The starting design is a 112-residue nanobody (VHH), modelled against a helical surface of the PTS lactose/cellobiose transporter subunit IIA from Holdemania filiformis.

Target sequence: MNEFESFIINVIAYSGESKKFSVQALAAAKRGEFAEAENWLKKSHDSLKTANTNSFELMQKEVGSESFKVSLLMVHALDHLSSAEEKMESTEELIELLKIIDQKWKGEKNNA

Starting design: EVQLVESGGGLVQAGGSLRLSCVASGIDISNQLMAWYRQPPGNERDWVATIFLEITDYADSVKGRFTVSRDNAKNTLYLQMNSLEPEDTATYYCWDPENFIWGQGTLVTVSS

Here is the predicted structure of the unmutated complex.
Amino acid sequence: MNEFESFIINVIAYSGESKKFSVQALAAAKRGEFAEAENWLKKSHDSLKTANTNSFELMQKEVGSESFKVSLLMVHALDHLSSAEEKMESTEELIELLKIIDQKWKGEKNNA
Amino acid sequence: EVQLVESGGGLVQAGGSLRLSCVASGIDISNQLMAWYRQPPGNERDWVATIFLEITDYADSVKGRFTVSRDNAKNTLYLQMNSLEPEDTATYYCWDPENFIWGQGTLVTVSS
Repeated sequence: MNEFESFIINVIAYSGESKKFSVQALAAAKRGEFAEAENWLKKSHDSLKTANTNSFELMQKEVGSESFKVSLLMVHALDHLSSAEEKMESTEELIELLKIIDQKWKGEKNNA
Repeated sequence: EVQLVESGGGLVQAGGSLRLSCVASGIDISNQLMAWYRQPPGNERDWVATIFLEITDYADSVKGRFTVSRDNAKNTLYLQMNSLEPEDTATYYCWDPENFIWGQGTLVTVSS
């Protein structure tokens, strides 16, 4: 497997890993385990950072070559990267909403 | 739940053939990037083959002897292994980088 294909596969794999960690983060937040949720989010961010590093290496190899052609596999990889970024950002927002709901429930305990 | 289950491993004489299967459940693997890896005893996992759409690629050590293919109707990935040699002895893994999921592996032992 050449170096170019390795960067593409790494983008796909680390994007997939980021999505799994985002799912774990949301699951923890649904249980009210917000510290655990934040730990999973950190892991999601770290995986996405690695995916972005490989994406950057991929782009640098493309610019330094005699060809600027974008392959179907590269498009596929960048699509997964974008999807993982959106998943993580959406998860962060959902967790913040869950925190607000949790605080409102606690704030309503002393009713009549 | 997405699950990959390999089968078809076993003991075979040098020069023989085996066909490995990887059945996917919980996800459609049609036209996804999929890969085969192998882990020789006491060693790291080595890349064997990749398939994306109709495009295949192979490690130099297996080129001409191994063929990766996919049956979309059965949601199954295959690895046809011909002209097996003792150095092909390993646990063979199916990998879905898009979902970051490995199969459990199937052992292939090639005796001299």

Numbering runs sequentially along each chain rather than by an antibody scheme. All structures and changes in binding described here are computed, and none is confirmed by measurement.

The binder's Leu33 in CDR1 rests on target Ile12 and Leu73, and its Phe52 in CDR2 covers target Leu72, Leu73 and His76. CDR3 lies along the target helix from Ile9 to Lys20, using Trp95, Pro97, Glu98 and Phe100. Binder Asp57 sits near the like charge of target Glu5, and framework Trp47 touches target Met1. This is the first working design, the one to which swaps are made and compared.

In trial 1, the binder with leucine in place of Phe52 and aspartate in place of Glu98 is predicted to bind less avidly than the working design. Glu98 hydrogen bonds to target His76 and His80, which a shorter acid may struggle to reach, and leucine offers less surface than the ring it replaces. The variant has no reliable pose, and the two effects cannot be separated.

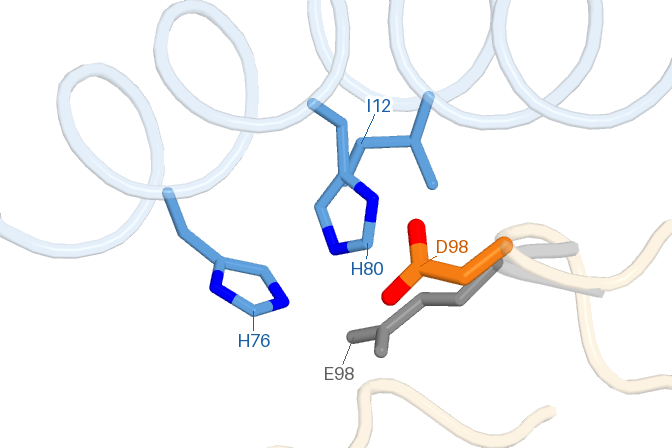
Aspartate in place of Glu98, laid onto the earlier design's pose, with the old side chain gray, the new one orange and target Ile12, His76 and His80 blue. Each close-up shows one of several predicted models, with close polar atoms joined by dashes; some don't hold up in repeat predictions, and the text doesn't count them.

Trial 2 puts leucine in place of Pro97, and the computed verdict is a loss. Proline sits against target Ile12 and Ala13, whereas the leucine variant cannot be placed with confidence. Both side chains are nonpolar, so the cause may be leucine's shape or a loosening of the CDR3 backbone.

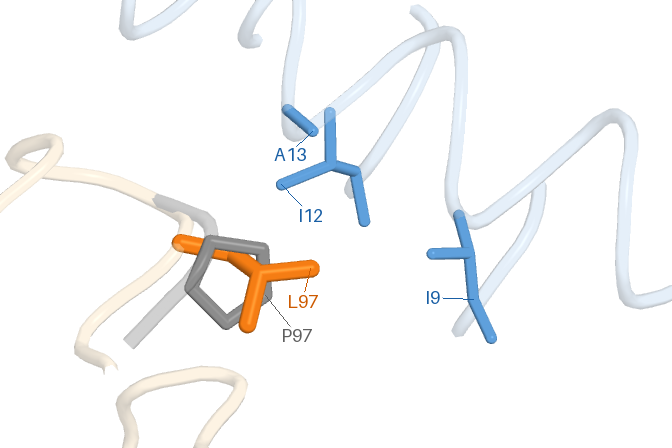
Leucine in place of Pro97, with target Ile9, Ile12 and Ala13.

In trial 3, swapping in arginine for Asp57, valine for Pro97 and glutamate for Asn99 is expected to leave a weaker binder. Arginine should remove the repulsion with target Glu5, and Asn99 only grazes target Lys20, but the proline on target Ile12 and Ala13 goes too. Without a dependable pose, no single swap can be blamed.

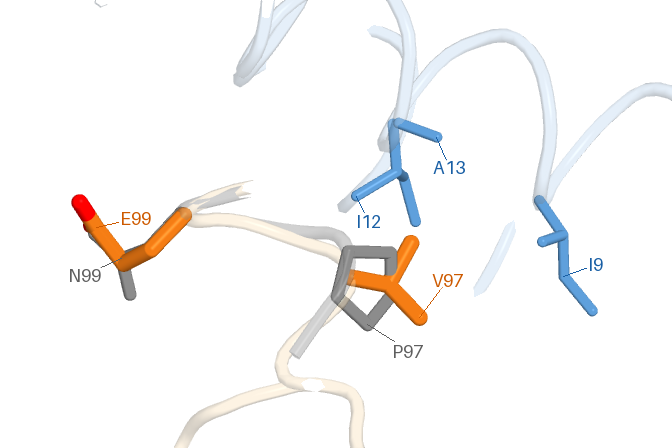
Valine in place of Pro97 and glutamate in place of Asn99, with target Ile9, Ile12 and Ala13.

With arginine in place of Pro97 in trial 4, the modelled complex seems more loosely bound. No clear pose emerges. The proline's partners, target Ile12 and Ala13, have purely hydrocarbon side chains and probably offer little to a long, charged residue.

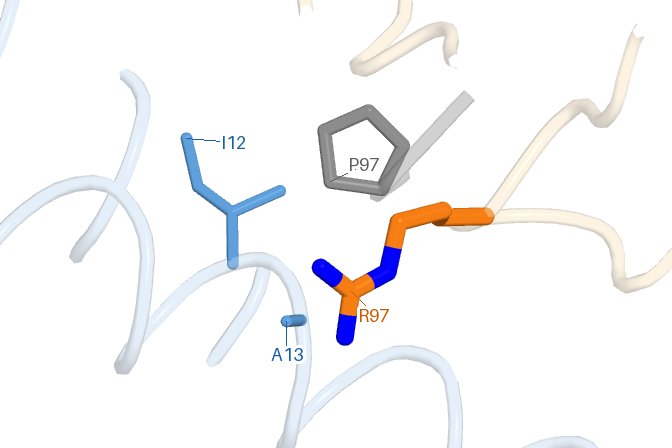
Arginine in place of Pro97, with target Ile12 and Ala13.

For trial 5, valine in place of Phe100, the prediction suggests essentially unchanged binding. Valine keeps the packing on target Glu17 and Lys20 and the backbone hydrogen bond to Lys20, and adds target Gly16. Elsewhere, binder Asp57 comes to rest on target Glu5. The ring appears dispensable, but the swap is not carried forward.

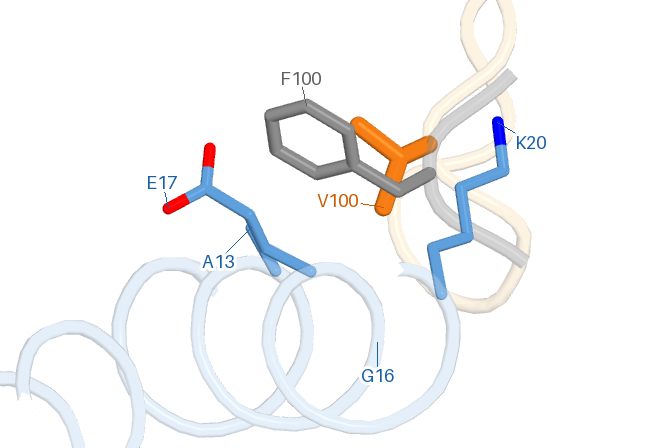
Valine in place of Phe100, with target Ala13, Gly16, Glu17 and Lys20.

Trial 6 is the binder carrying histidine in place of Pro97, which underperforms the working design in predicted binding. Its position on the target is uncertain. A polar ring may fit poorly where compact proline meets target Ile12 and Ala13.

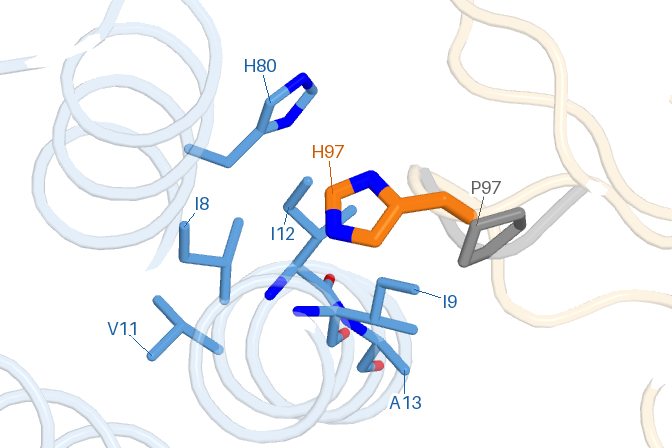
Histidine in place of Pro97, laid onto the earlier design's pose, with target Ile8, Ile9, Val11, Ile12, Ala13 and His80.

In trial 7, the binder with phenylalanine in place of Leu33, tryptophan in place of Phe52 and asparagine in place of Asp57 is predicted to bind more avidly. Phe33 keeps target Ile12 and Leu73 and also reaches Ile9. Trp52 still covers target Leu72, Leu73 and His76, and adds a hydrogen bond to His76 that a phenyl ring cannot make. Asn57 lies against target Glu5 without a repelling charge. Any of these could contribute, and all three enter the working design.

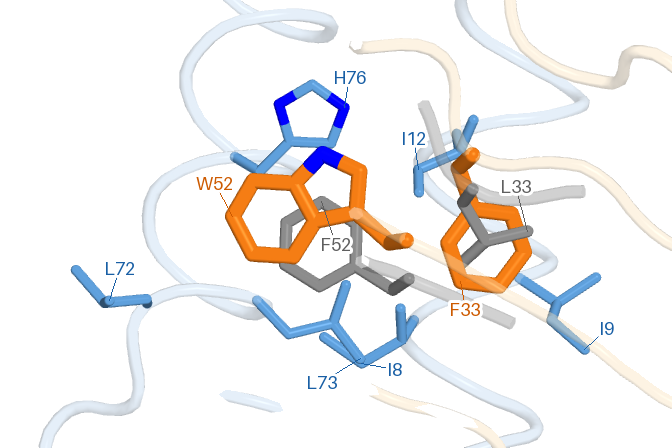
Phenylalanine in place of Leu33 and tryptophan in place of Phe52, with target Ile8, Ile9, Ile12, Leu72, Leu73 and His76.

Trial 8 puts serine in place of Pro97, and the computed verdict is a large loss. The variant finds no trustworthy pose. Small, polar serine probably supplies neither the nonpolar contact with target Ile12 and Ala13 nor much restraint on the loop.

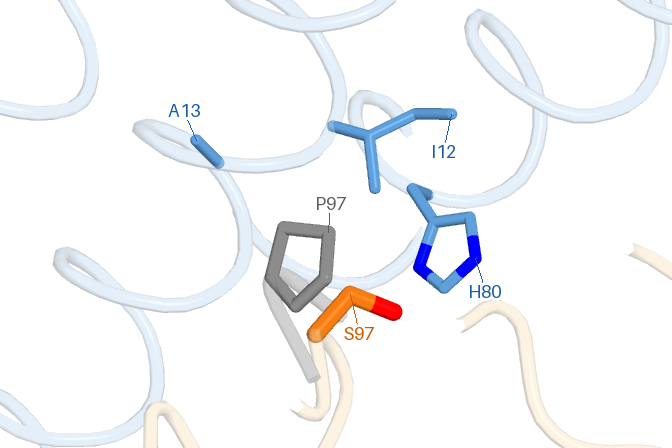
Serine in place of Pro97, with target Ile12, Ala13 and His80.

In trial 9, swapping in isoleucine for Pro97 is expected to leave about as good a binder. Isoleucine holds target Ile12 and Ala13 and also touches Ile9. Proline itself is therefore not required, and a nonpolar side chain that branches next to the backbone, as leucine does not, seems able to stand in. The working design keeps Pro97.

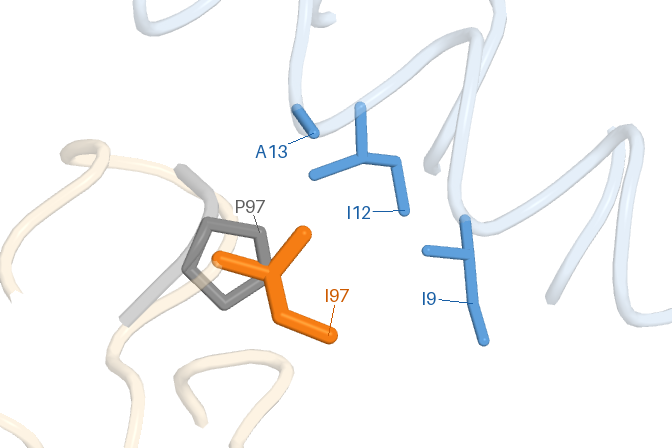
Isoleucine in place of Pro97, with target Ile9, Ile12 and Ala13.

With serine in place of Asn57 and glutamate in place of Pro97 in trial 10, the modelled complex seems far more loosely bound. A charge against target Ile12 and Ala13 is a plausible cause, though serine may also give up the contact with target Glu5. The pose is unresolved, and neither swap is tested alone.

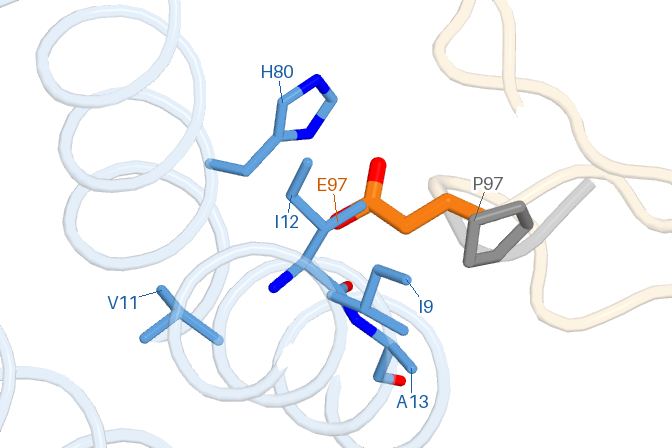
Glutamate in place of Pro97, laid onto the earlier design's pose, with target Ile9, Val11, Ile12, Ala13 and His80.

For trial 11, leucine in place of Phe33 and phenylalanine in place of Trp52, the prediction suggests poorer binding. This restores two starting residues while keeping Asn57, so the larger pair matters in its own right. Their contact with target Ile9 and hydrogen bond to target His76 may be why, although the variant's pose is too uncertain to show it.

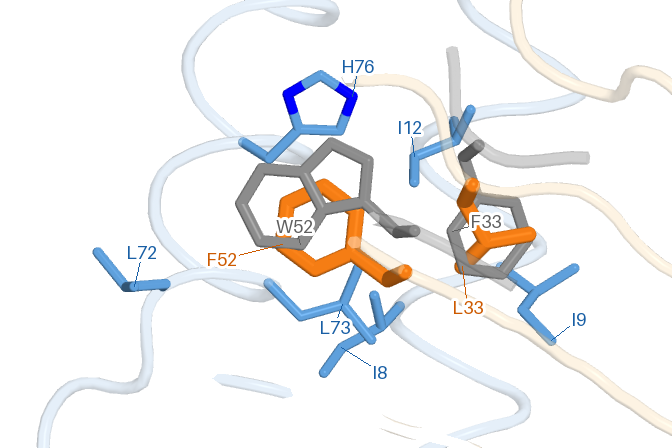
Leucine in place of Phe33 and phenylalanine in place of Trp52, with target Ile8, Ile9, Ile12, Leu72, Leu73 and His76.

Trial 12 is the binder carrying glutamate in place of Asn99, which outperforms the working design in predicted binding. Old and new residues both only brush target Lys20, so the contacts do not explain the gain. Longer-range attraction to the lysine is one possibility. Glu99 is carried forward, although it is also part of the losing combination in trial 3.

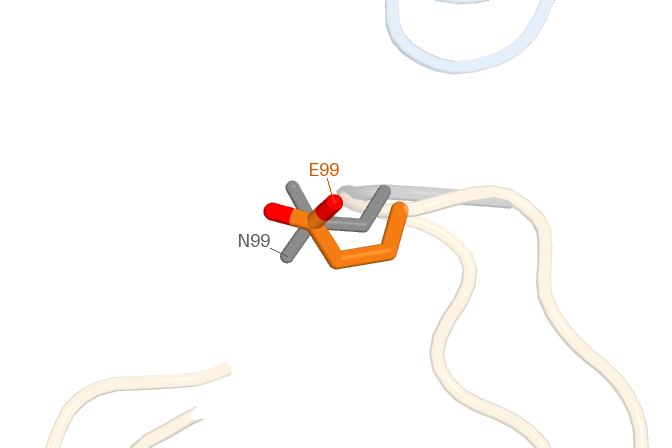
Glutamate in place of Asn99, with no target residue close enough to be drawn.

In trial 13, the binder with asparagine in place of Thr50 and tyrosines in place of Glu98 and Phe100 is predicted to bind far less avidly. In the working design, Thr50 touches target Ile9, Glu98 hydrogen bonds to target His76 and His80, and Phe100 lies on target Ala13 and Glu17. Losing the acid beside the histidines may be costly, but with three swaps and no credible pose the cause stays open.

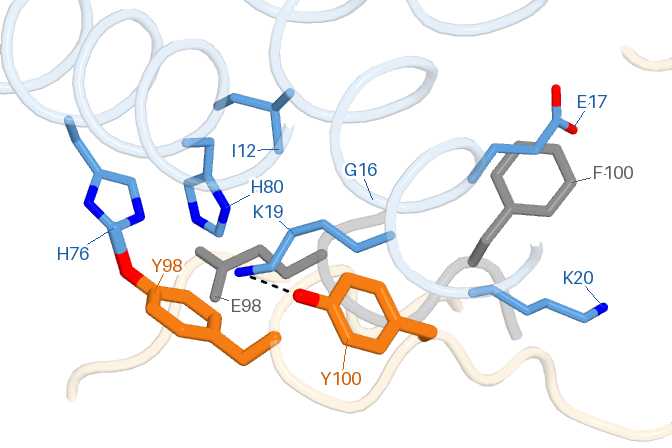
Tyrosines in place of Phe100 and Glu98, with target Ile12, Gly16, Glu17, Lys19, Lys20, His76 and His80.

Trial 14 again puts leucine in place of Phe33 and phenylalanine in place of Trp52, now alongside Glu99, and the computed verdict is a large loss. This time the contacts can be read. Binder positions 33 and 50 both lose target Ile9, and position 52 loses its hydrogen bond to target His76. That supports the reading of trial 11, without dividing the effect between the swaps.

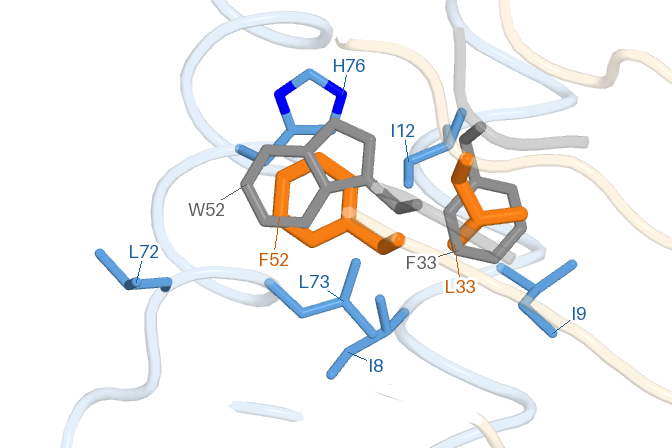
Leucine in place of Phe33 and phenylalanine in place of Trp52, with target Ile8, Ile9, Ile12, Leu72, Leu73 and His76.

In trial 15, swapping in valine for Pro97 and leucine for Phe100 is expected to leave a stronger binder. Valine, branched like isoleucine, keeps target Ile12 and Ala13. Leu100 lies along target Ala13, Glu17 and Lys20, and the backbone hydrogen bond to Lys20 passes from binder position 100 to Glu99. Binder Thr50 also gains packing and a hydrogen bond with target Glu5, suggesting that the interface resettles. Both swaps are kept, and their separate shares are unknown.

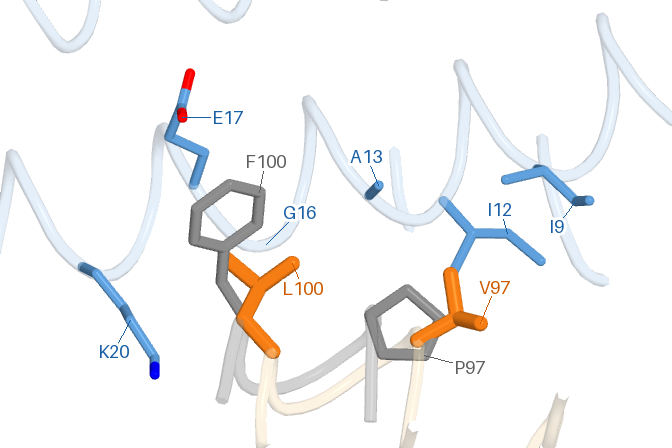
Leucine in place of Phe100 and valine in place of Pro97, with target Ile9, Ile12, Ala13, Gly16, Glu17 and Lys20.

With proline in place of Phe33 and methionine in place of Ile55 in trial 16, the modelled complex seems far more loosely bound. Phe33 by now spans target Ile8, Ile9, Ile12 and Leu73, and Ile55 touches that same leucine. Proline cannot cover as much and may distort the backbone, but methionine could also contribute, and no settled pose is available to tell.

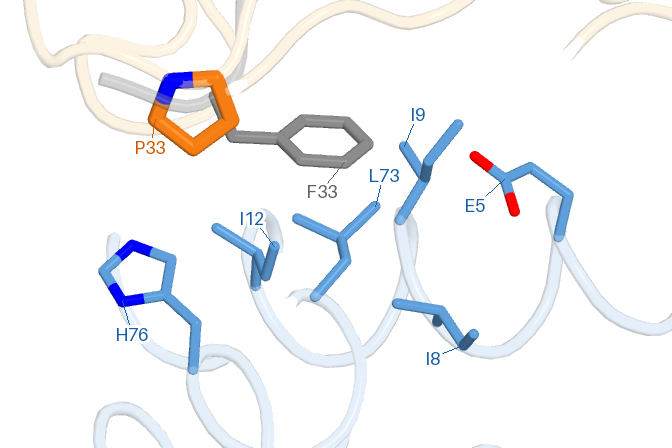
Proline in place of Phe33, with target Glu5, Ile8, Ile9, Ile12, Leu73 and His76.

For trial 17, histidine in place of Ala59, the prediction suggests better binding. Alanine at this CDR2 position makes no consistent contact, while histidine reaches target Asn2, packing against it and forming a hydrogen bond. Binder Asp60 adds a backbone hydrogen bond to the same residue, and binder Trp47 gains a hydrogen bond to target Ser6 and contact with Ile9. These gains apparently outweigh binder Trp95 leaving target Ile9 and binder Glu98 losing its hydrogen bond to target His80. His59 joins the working design.

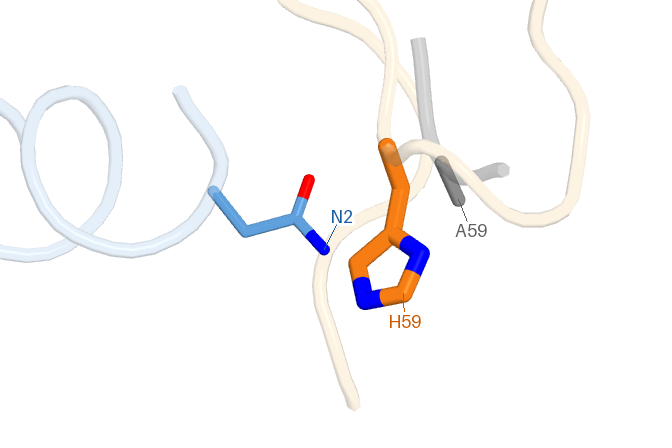
Histidine in place of Ala59, with target Asn2.

Trial 18 is the binder carrying tyrosine in place of Leu100, which underperforms the working design in predicted binding. Tyrosine keeps target Ala13, Glu17 and Lys20 and adds a hydrogen bond to Glu17, but loses Gly16. Sitting close to the helix at that glycine may be worth more than a hydrogen bond for which water can compete.

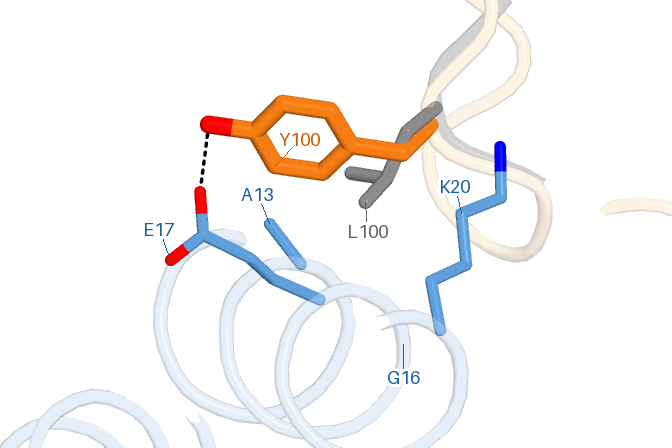
Tyrosine in place of Leu100, with target Ala13, Gly16, Glu17 and Lys20.

In trial 19, the binder with glutamine in place of Trp52 is predicted to bind far less avidly. Glutamine still touches and hydrogen bonds to target His76, but no longer covers Leu72 and Leu73. The broad nonpolar face of the ring thus appears to provide much of this position's value.

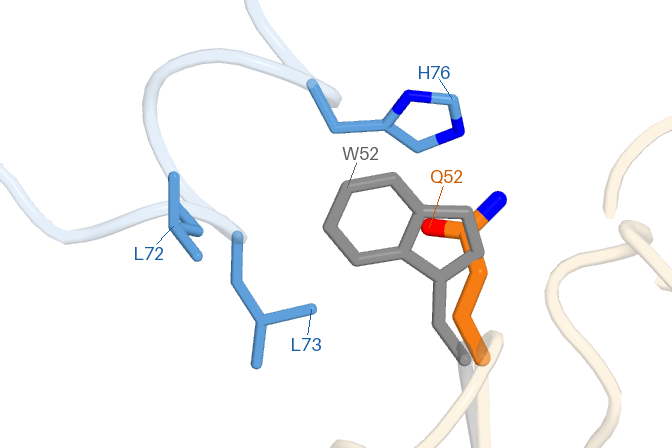
Glutamine in place of Trp52, with target Leu72, Leu73 and His76.

The best design overall is the one from trial 17, which differs from the start by Phe33, Trp52, Asn57, His59, Val97, Glu99 and Leu100. Its interface is modelled with confidence, and it is predicted to bind far better than the starting design.

Final design: EVQLVESGGGLVQAGGSLRLSCVASGIDISNQFMAWYRQPPGNERDWVATIWLEITNYHDSVKGRFTVSRDNAKNTLYLQMNSLEPEDTATYYCWDVEELIWGQGTLVTVSS

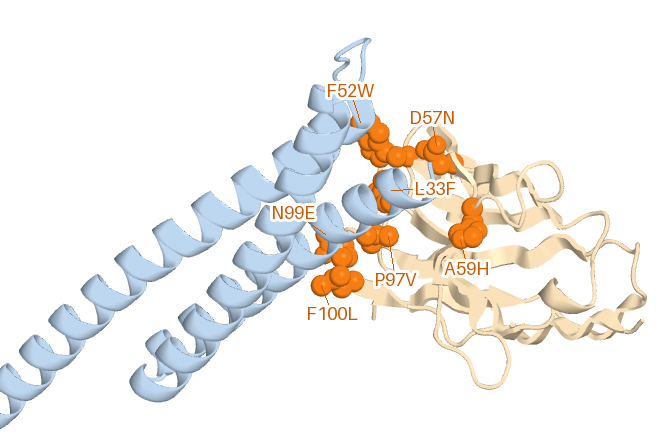
The whole final complex, with the target pale blue, the binder pale orange and the side chains that differ from the start as orange spheres.

The predictions favor a binder that covers the target's nonpolar patch of Ile8, Ile9, Ile12, Leu72 and Leu73 with large aromatics, here Phe33 and Trp52. In CDR3 they favor proline, valine or isoleucine at position 97 against target Ile12 and Ala13, glutamate retained at 98 beside the target histidines, glutamate at 99, and a nonpolar residue such as leucine at 100. Near the target's N-terminus they favor hydrogen-bonding side chains: binder His59 for target Asn2 and, on less direct evidence, binder Thr50 and Asn57 for target Glu5. They argue against polar or charged residues or leucine at binder position 97, tyrosine at 100, shrinking 33 and 52 together, and keeping the hydrogen bond at 52 at the expense of its nonpolar packing.